# An antibody against an HNH endonuclease

Our target is an HNH endonuclease, or possibly just one domain of it. The binder is an antibody Fv, made of a heavy-chain and a light-chain variable domain. All the structures and effects we discuss come from structure prediction, and real binding may differ.

Here is the target: MTALTFFDTISCIEIKEIQMEKYNVKLMNNEKGYLNSFKNELGEKFLFLGFKEERNNFKSEFTKEEIKAIDERYLEFIEEI

Here is the starting antibody: VH: QVQLVQSGAEVKKPGSSVKVSCKASGGSISNLIISWVRQAPGQGLEWMGWIKQSKGKTNYAQKFQGRVIITADESSNTAYMELNSLKSEDTAVYYCAKLFIERSKAWDIVIGAYLDIWGQGTMVTVSS VL: DIVLTQTPLSLPVSLGDQASISCRSSQSLLNFLGNSFLHWYLQKPGQSPKLLIYKASDRFSGVPDRFSGSGSGTDFTLKISRVEAEDLGVYFCSQQDFEGISTFGAGTKLELK

Numbering runs sequentially along each chain, without an antibody numbering scheme.

The site lies mostly on the target's strands, which present Phe38, Phe46 and Phe48, joined by loop residue Phe58 in an aromatic patch. Nearby are a turn carrying Glu41 and Leu42, the charged strand residues Glu44 and Lys45, and a greasy stretch running from Leu47 to the helical Ala69, Ile70 and Tyr74.

We compare each mutant with the template, meaning the best design so far.

## The heavy-chain loops and the aromatic patch

We begin with glycine in place of heavy-chain Asp108, and the mutant ranks worse. The aspartate, in CDR-H3, only grazes target Lys45, yet with glycine the model finds no convincing pose. So slight a contact hardly explains this. Perhaps glycine loosens a loop whose neighbouring residues lie along the target's strand.

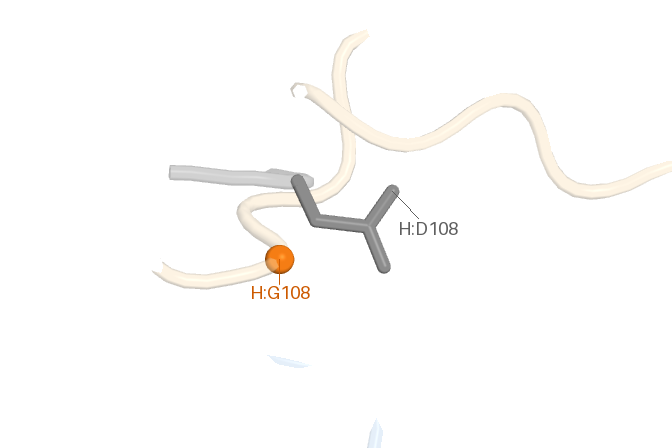
Glycine in place of heavy-chain Asp108, with no target residue near enough to draw; close-ups show old side chains in gray, new ones in orange and target residues in blue. In every panel, a dashed line is a polar contact in that particular model; the discussion ignores those that don't recur across predictions.

Methionine in place of light-chain Phe98 is predicted to stabilize the complex. Both side chains reach from CDR-L3 to target Phe38, Phe46, Phe48 and Phe58, and both residues keep a backbone hydrogen bond to Asn40. With the partners unchanged, we can only infer that a flexible, nonpolar chain fits among these rings more comfortably than another rigid ring. This mutant becomes the template.

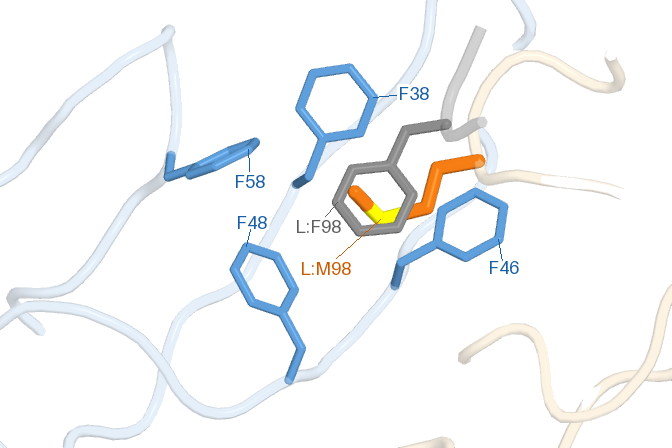
Methionine in place of light-chain Phe98, among target Phe38, Phe46, Phe48 and Phe58.

With valine in place of heavy-chain Thr58, the ranking hardly moves. Either residue merely brushes target Glu41 from CDR-H2, so the threonine's hydroxyl seems to matter little. We keep the template.

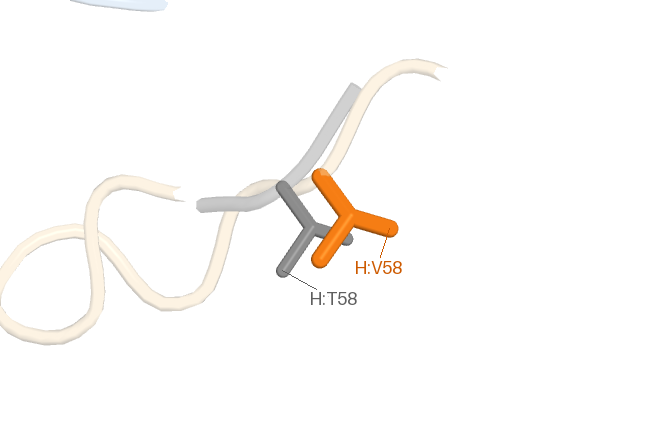
Valine in place of heavy-chain Thr58, with no target residue in drawing range.

## Around Glu44, Leu47 and the phenylalanines

Now take tyrosine in place of heavy-chain Asn59, serine in place of heavy-chain Arg103 and leucine in place of light-chain Phe32. This mutant ranks far worse and has no reliable pose. In the template, Asn59 just reaches target Glu41, Arg103 forms a salt bridge with Glu44, and Phe32 rests against Leu35, Leu47 and Tyr74. Serine cannot supply that salt bridge, which makes it a suspect, but we cannot separate the three changes.

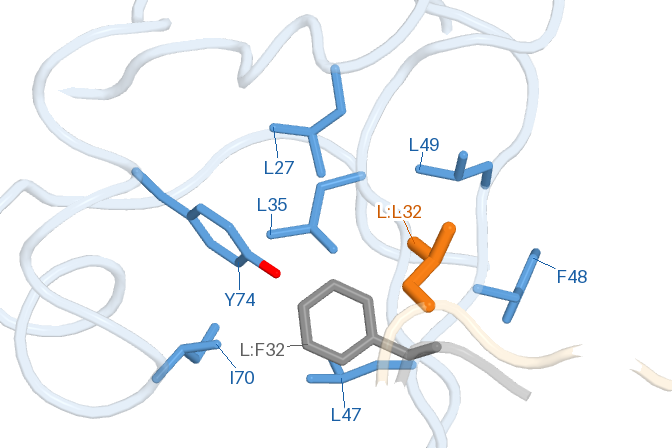
Leucine in place of light-chain Phe32, overlaid on the template's pose beside target Leu35, Leu47 and Tyr74.

Arginine in place of heavy-chain Thr58 leaves the ranking essentially unchanged. You might expect it to pair with target Glu41, but it makes no lasting contact at all. Again the template stays.

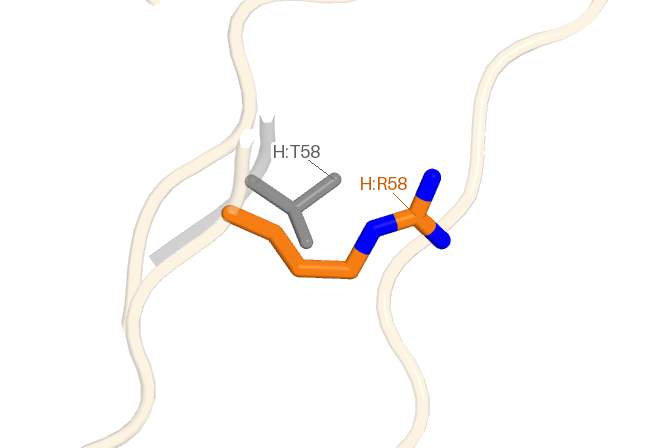
Arginine in place of heavy-chain Thr58, with no target residue close enough to show.

Histidine in place of light-chain Phe32 is predicted to destabilize the complex. Where phenylalanine meets target Leu35, Leu47 and Tyr74, histidine retains only a faint touch on Tyr74. The pose shifts, and heavy-chain Ile33 loses target Leu42. A polar ring is probably a poor match for this greasy surface.

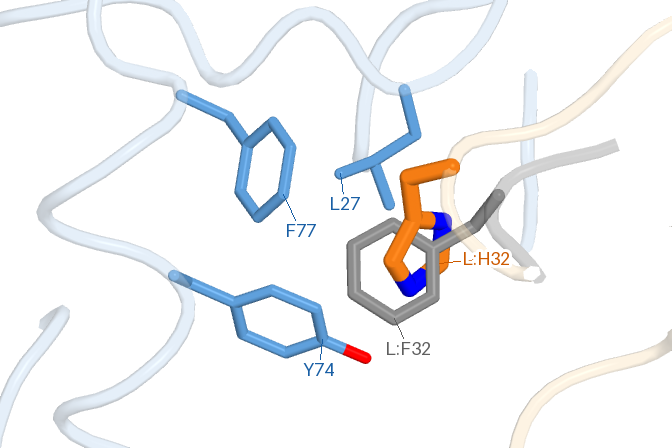
Histidine in place of light-chain Phe32 near target Leu27, Tyr74 and Phe77, with the old binder laid onto the new pose.

The next mutant has asparagine in place of heavy-chain Arg103, threonine in place of heavy-chain Asp108 and aspartate in place of light-chain Phe32. It ranks far worse, and the model cannot place it with confidence. It gives up the salt bridge to target Glu44, alters the residue beside Lys45, and puts a charge where the template meets Leu35 and Leu47. Any of these could contribute.

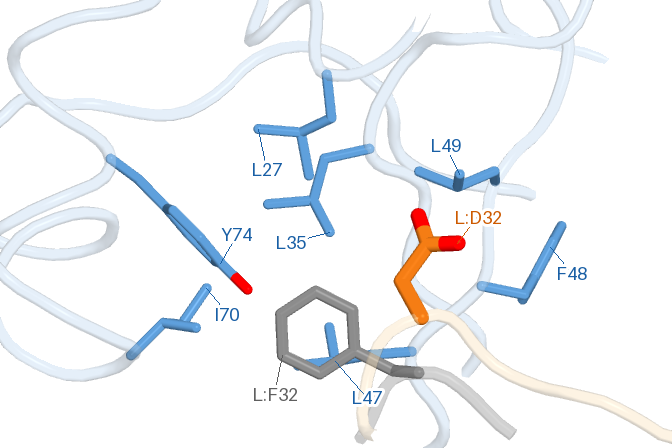
Aspartate in place of light-chain Phe32, superimposed on the template's pose near target Leu35, Leu47 and Tyr74.

When we put lysine in place of light-chain Met98, the mutant ranks worse. Lysine keeps target Phe38, Phe46 and Phe48 and the backbone bond to Asn40, but loses Phe58. It is long and flexible like methionine, so the likely cost is its charged tip in a nonpolar patch. Methionine stays.

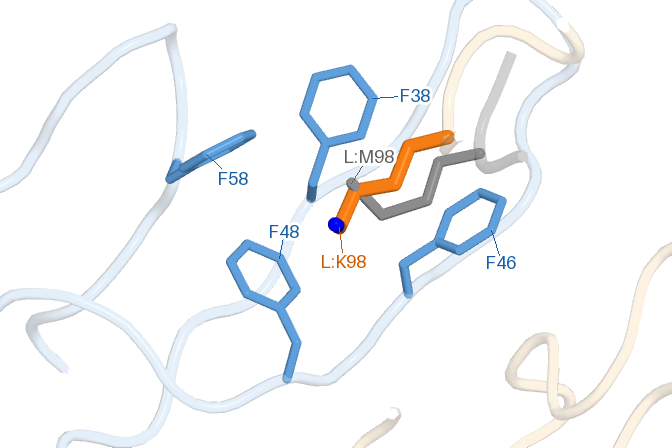
Lysine in place of light-chain Met98, with target Phe38, Phe46, Phe48 and Phe58.

## The Leu42 turn and the helix edge

Isoleucine in place of heavy-chain Lys52 ranks far worse, leaving no dependable pose. The lysine lies against target Leu42, alongside heavy-chain Ile33, Trp50, Lys55 and Lys57. Isoleucine sounds like a natural partner for leucine, but its short, branched shape may not fit where the long lysine stem does. Losing a positive charge near the target's glutamates could also matter.

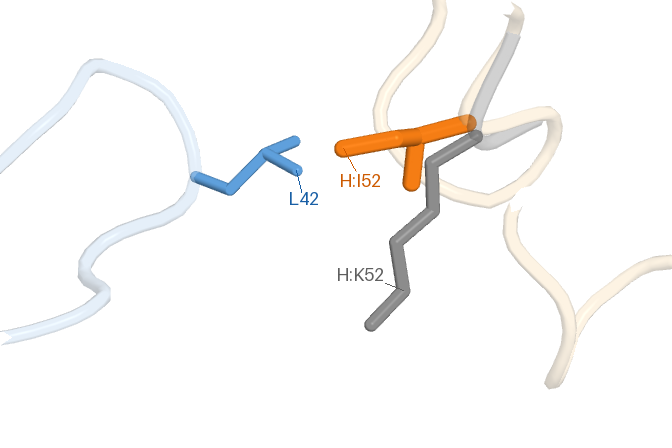
Isoleucine in place of heavy-chain Lys52, laid onto the template's pose next to target Leu42.

Aspartate in place of heavy-chain Trp107 ranks about level with the template. The tryptophan covers target Lys45, Leu47, Ala69 and Ile70 and makes a backbone hydrogen bond to Lys45, whereas aspartate only skims Ala69 and Ile70. The contacts do not explain why so large a loss costs so little. We carry tryptophan forward.

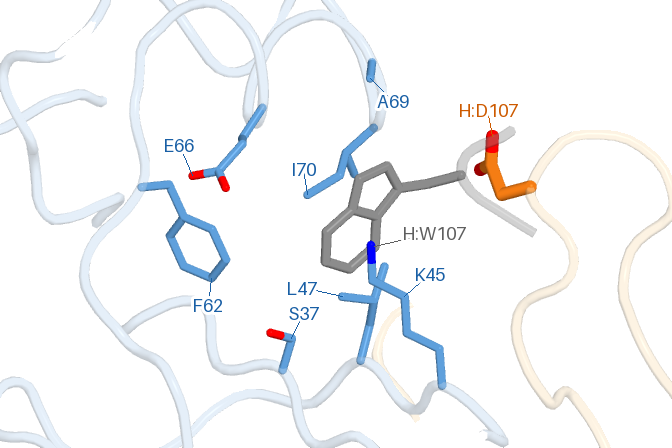
Aspartate in place of heavy-chain Trp107, near target Lys45, Leu47, Ala69 and Ile70.

## The light-chain loops

Consider three light-chain changes: leucine in place of Phe32, asparagine in place of Asp58 and tyrosine in place of Glu99. Together they are predicted to stabilize the complex, and we adopt all three. Leu32 trades target Leu35 and Tyr74 for Phe48 and Leu49 while keeping Leu47. Light-chain position 58 stays out of contact. Tyr99 keeps target Phe38, adds Phe58, and removes a negative charge that sat near Glu41.

Better packing and less repulsion are both plausible, though no single change can claim the gain. Notice that Leu32 also appeared in a mutant that ranked far worse, so its company matters.

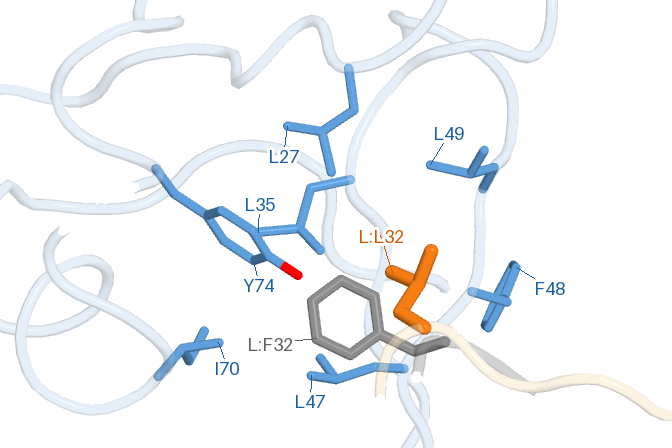
Leucine in place of light-chain Phe32, with target residues including Leu47, Phe48 and Leu49.

Phenylalanine in place of light-chain Gly100 ranks better and gives us a new template. Glycine makes no steady contact, while the ring reaches target Leu42, Glu44 and Phe46. Light-chain Phe37 loses its own contact with Phe46, but filling the space between turn and strand apparently outweighs that.

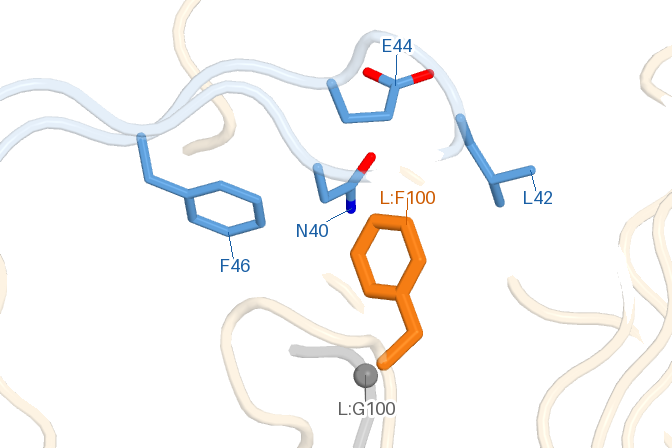
Phenylalanine in place of light-chain Gly100, beside target Asn40, Leu42, Glu44 and Phe46.

## The rim and the supporting loops

Next come valine in place of heavy-chain Lys55, tyrosines in place of heavy-chain Asn59 and Asp108, and aspartate in place of light-chain Asn31. The ranking is about the same, so none is kept. Val55 has a more tenuous contact with target Leu42 than lysine does. The tyrosines only graze Glu41 and Lys45, like the residues they replace, and Asp31 gives up a marginal touch on Leu47. Heavy-chain Trp50 also loses target Glu41. These positions may be tolerant, or their effects may cancel.

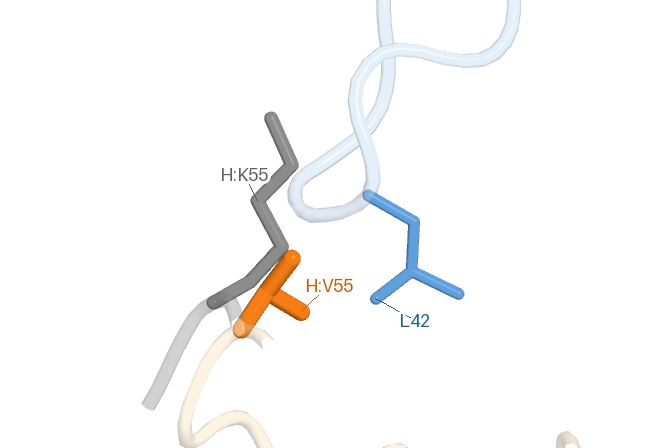
Valine in place of heavy-chain Lys55, next to target Leu42.

A heavy-chain mutant with tyrosine in place of Ile33, asparagine in place of Ala106 and leucine in place of Ile109 ranks far worse. Tyr33 keeps target Leu42 and gains a hydrogen bond to Glu44. Asn106 loses a light touch on Ala69, and Leu109 still meets Lys45 and Leu47. Elsewhere, heavy-chain Trp50, Lys52 and Ile101 lose target Glu41, Leu42 and Glu44, respectively. The bulky tyrosine may crowd its neighbours, though this mutant cannot isolate that effect.

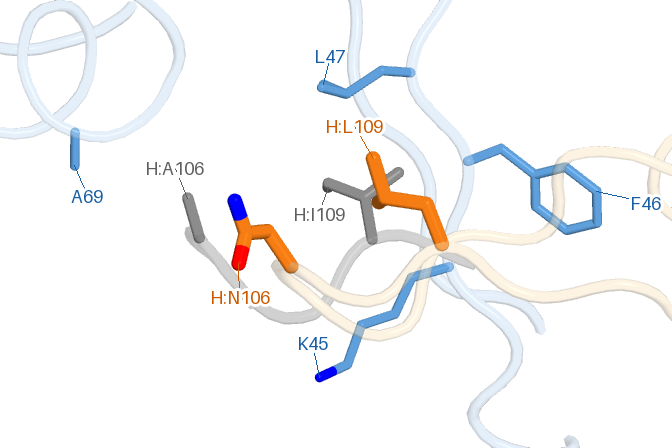
Leucine in place of heavy-chain Ile109 and asparagine in place of heavy-chain Ala106, with target Lys45, Phe46, Leu47 and Ala69.

Now we put histidine in place of heavy-chain Phe100 and, in the light chain, glycine in place of Leu30 and threonines in place of Gln96 and Ser102. The combination is predicted to stabilize the complex, and all four changes stay. None of these positions holds a steady target contact before or after, so contacts offer no explanation. An indirect effect on loop shape is possible.

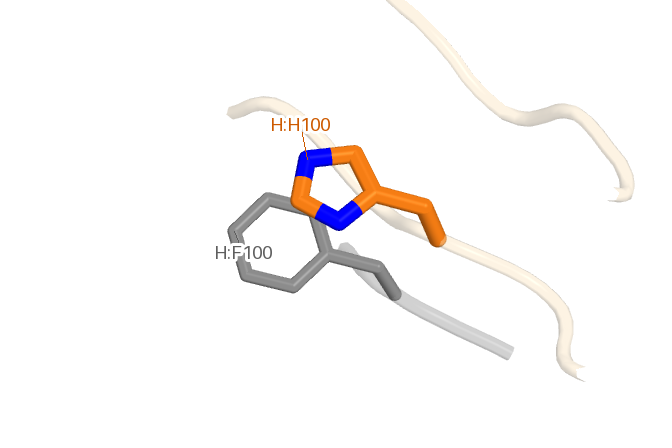
Histidine in place of heavy-chain Phe100, with no target residue near enough to draw.

## The whole interface

That mutant is our best design. It ranks far better than the start, with a confidently predicted interface. It carries heavy-chain His100 and light-chain Gly30, Leu32, Asn58, Thr96, Met98, Tyr99, Phe100 and Thr102.

Here is its sequence: VH: QVQLVQSGAEVKKPGSSVKVSCKASGGSISNLIISWVRQAPGQGLEWMGWIKQSKGKTNYAQKFQGRVIITADESSNTAYMELNSLKSEDTAVYYCAKLHIERSKAWDIVIGAYLDIWGQGTMVTVSS VL: DIVLTQTPLSLPVSLGDQASISCRSSQSLGNLLGNSFLHWYLQKPGQSPKLLIYKASNRFSGVPDRFSGSGSGTDFTLKISRVEAEDLGVYFCSQTDMYFITTFGAGTKLELK

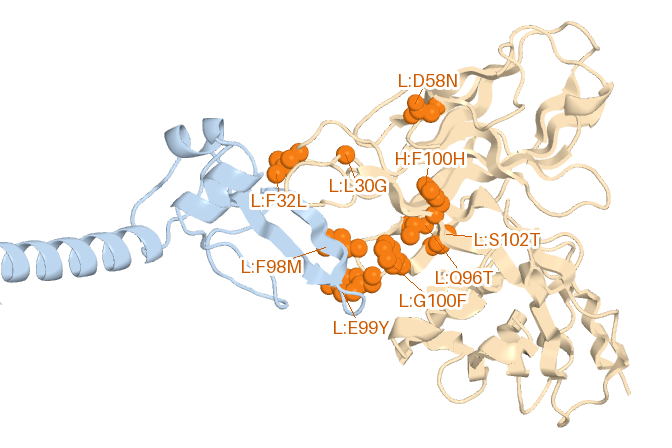
The final complex, with the target in pale blue, the binder in pale orange and side chains that differ from the start as orange spheres.

So what does this target want? The predictions favor nonpolar light-chain residues across its strands: methionine at 98 among the phenylalanines, an aromatic ring at 100 against Leu42 and Phe46, and a hydrophobic residue at 32 beside Leu47. Tyrosine at light-chain 99, against target Phe38, suits this picture, though it is only tested in combination.

In the heavy chain, the predictions favor keeping Lys52 and, less certainly, Ile33 around target Leu42, along with Arg103 paired with Glu44. Heavy-chain Ile109 and Val110 line the target's strand, with Val110 bonded backbone to backbone with Lys45. Heavy-chain positions 58 and 107 tolerate the replacements tried.

The changes to avoid, on these predictions, are polar or charged side chains at light-chain 32 and 98, isoleucine at heavy-chain 52, glycine at heavy-chain 108, and perhaps extra bulk at heavy-chain 33.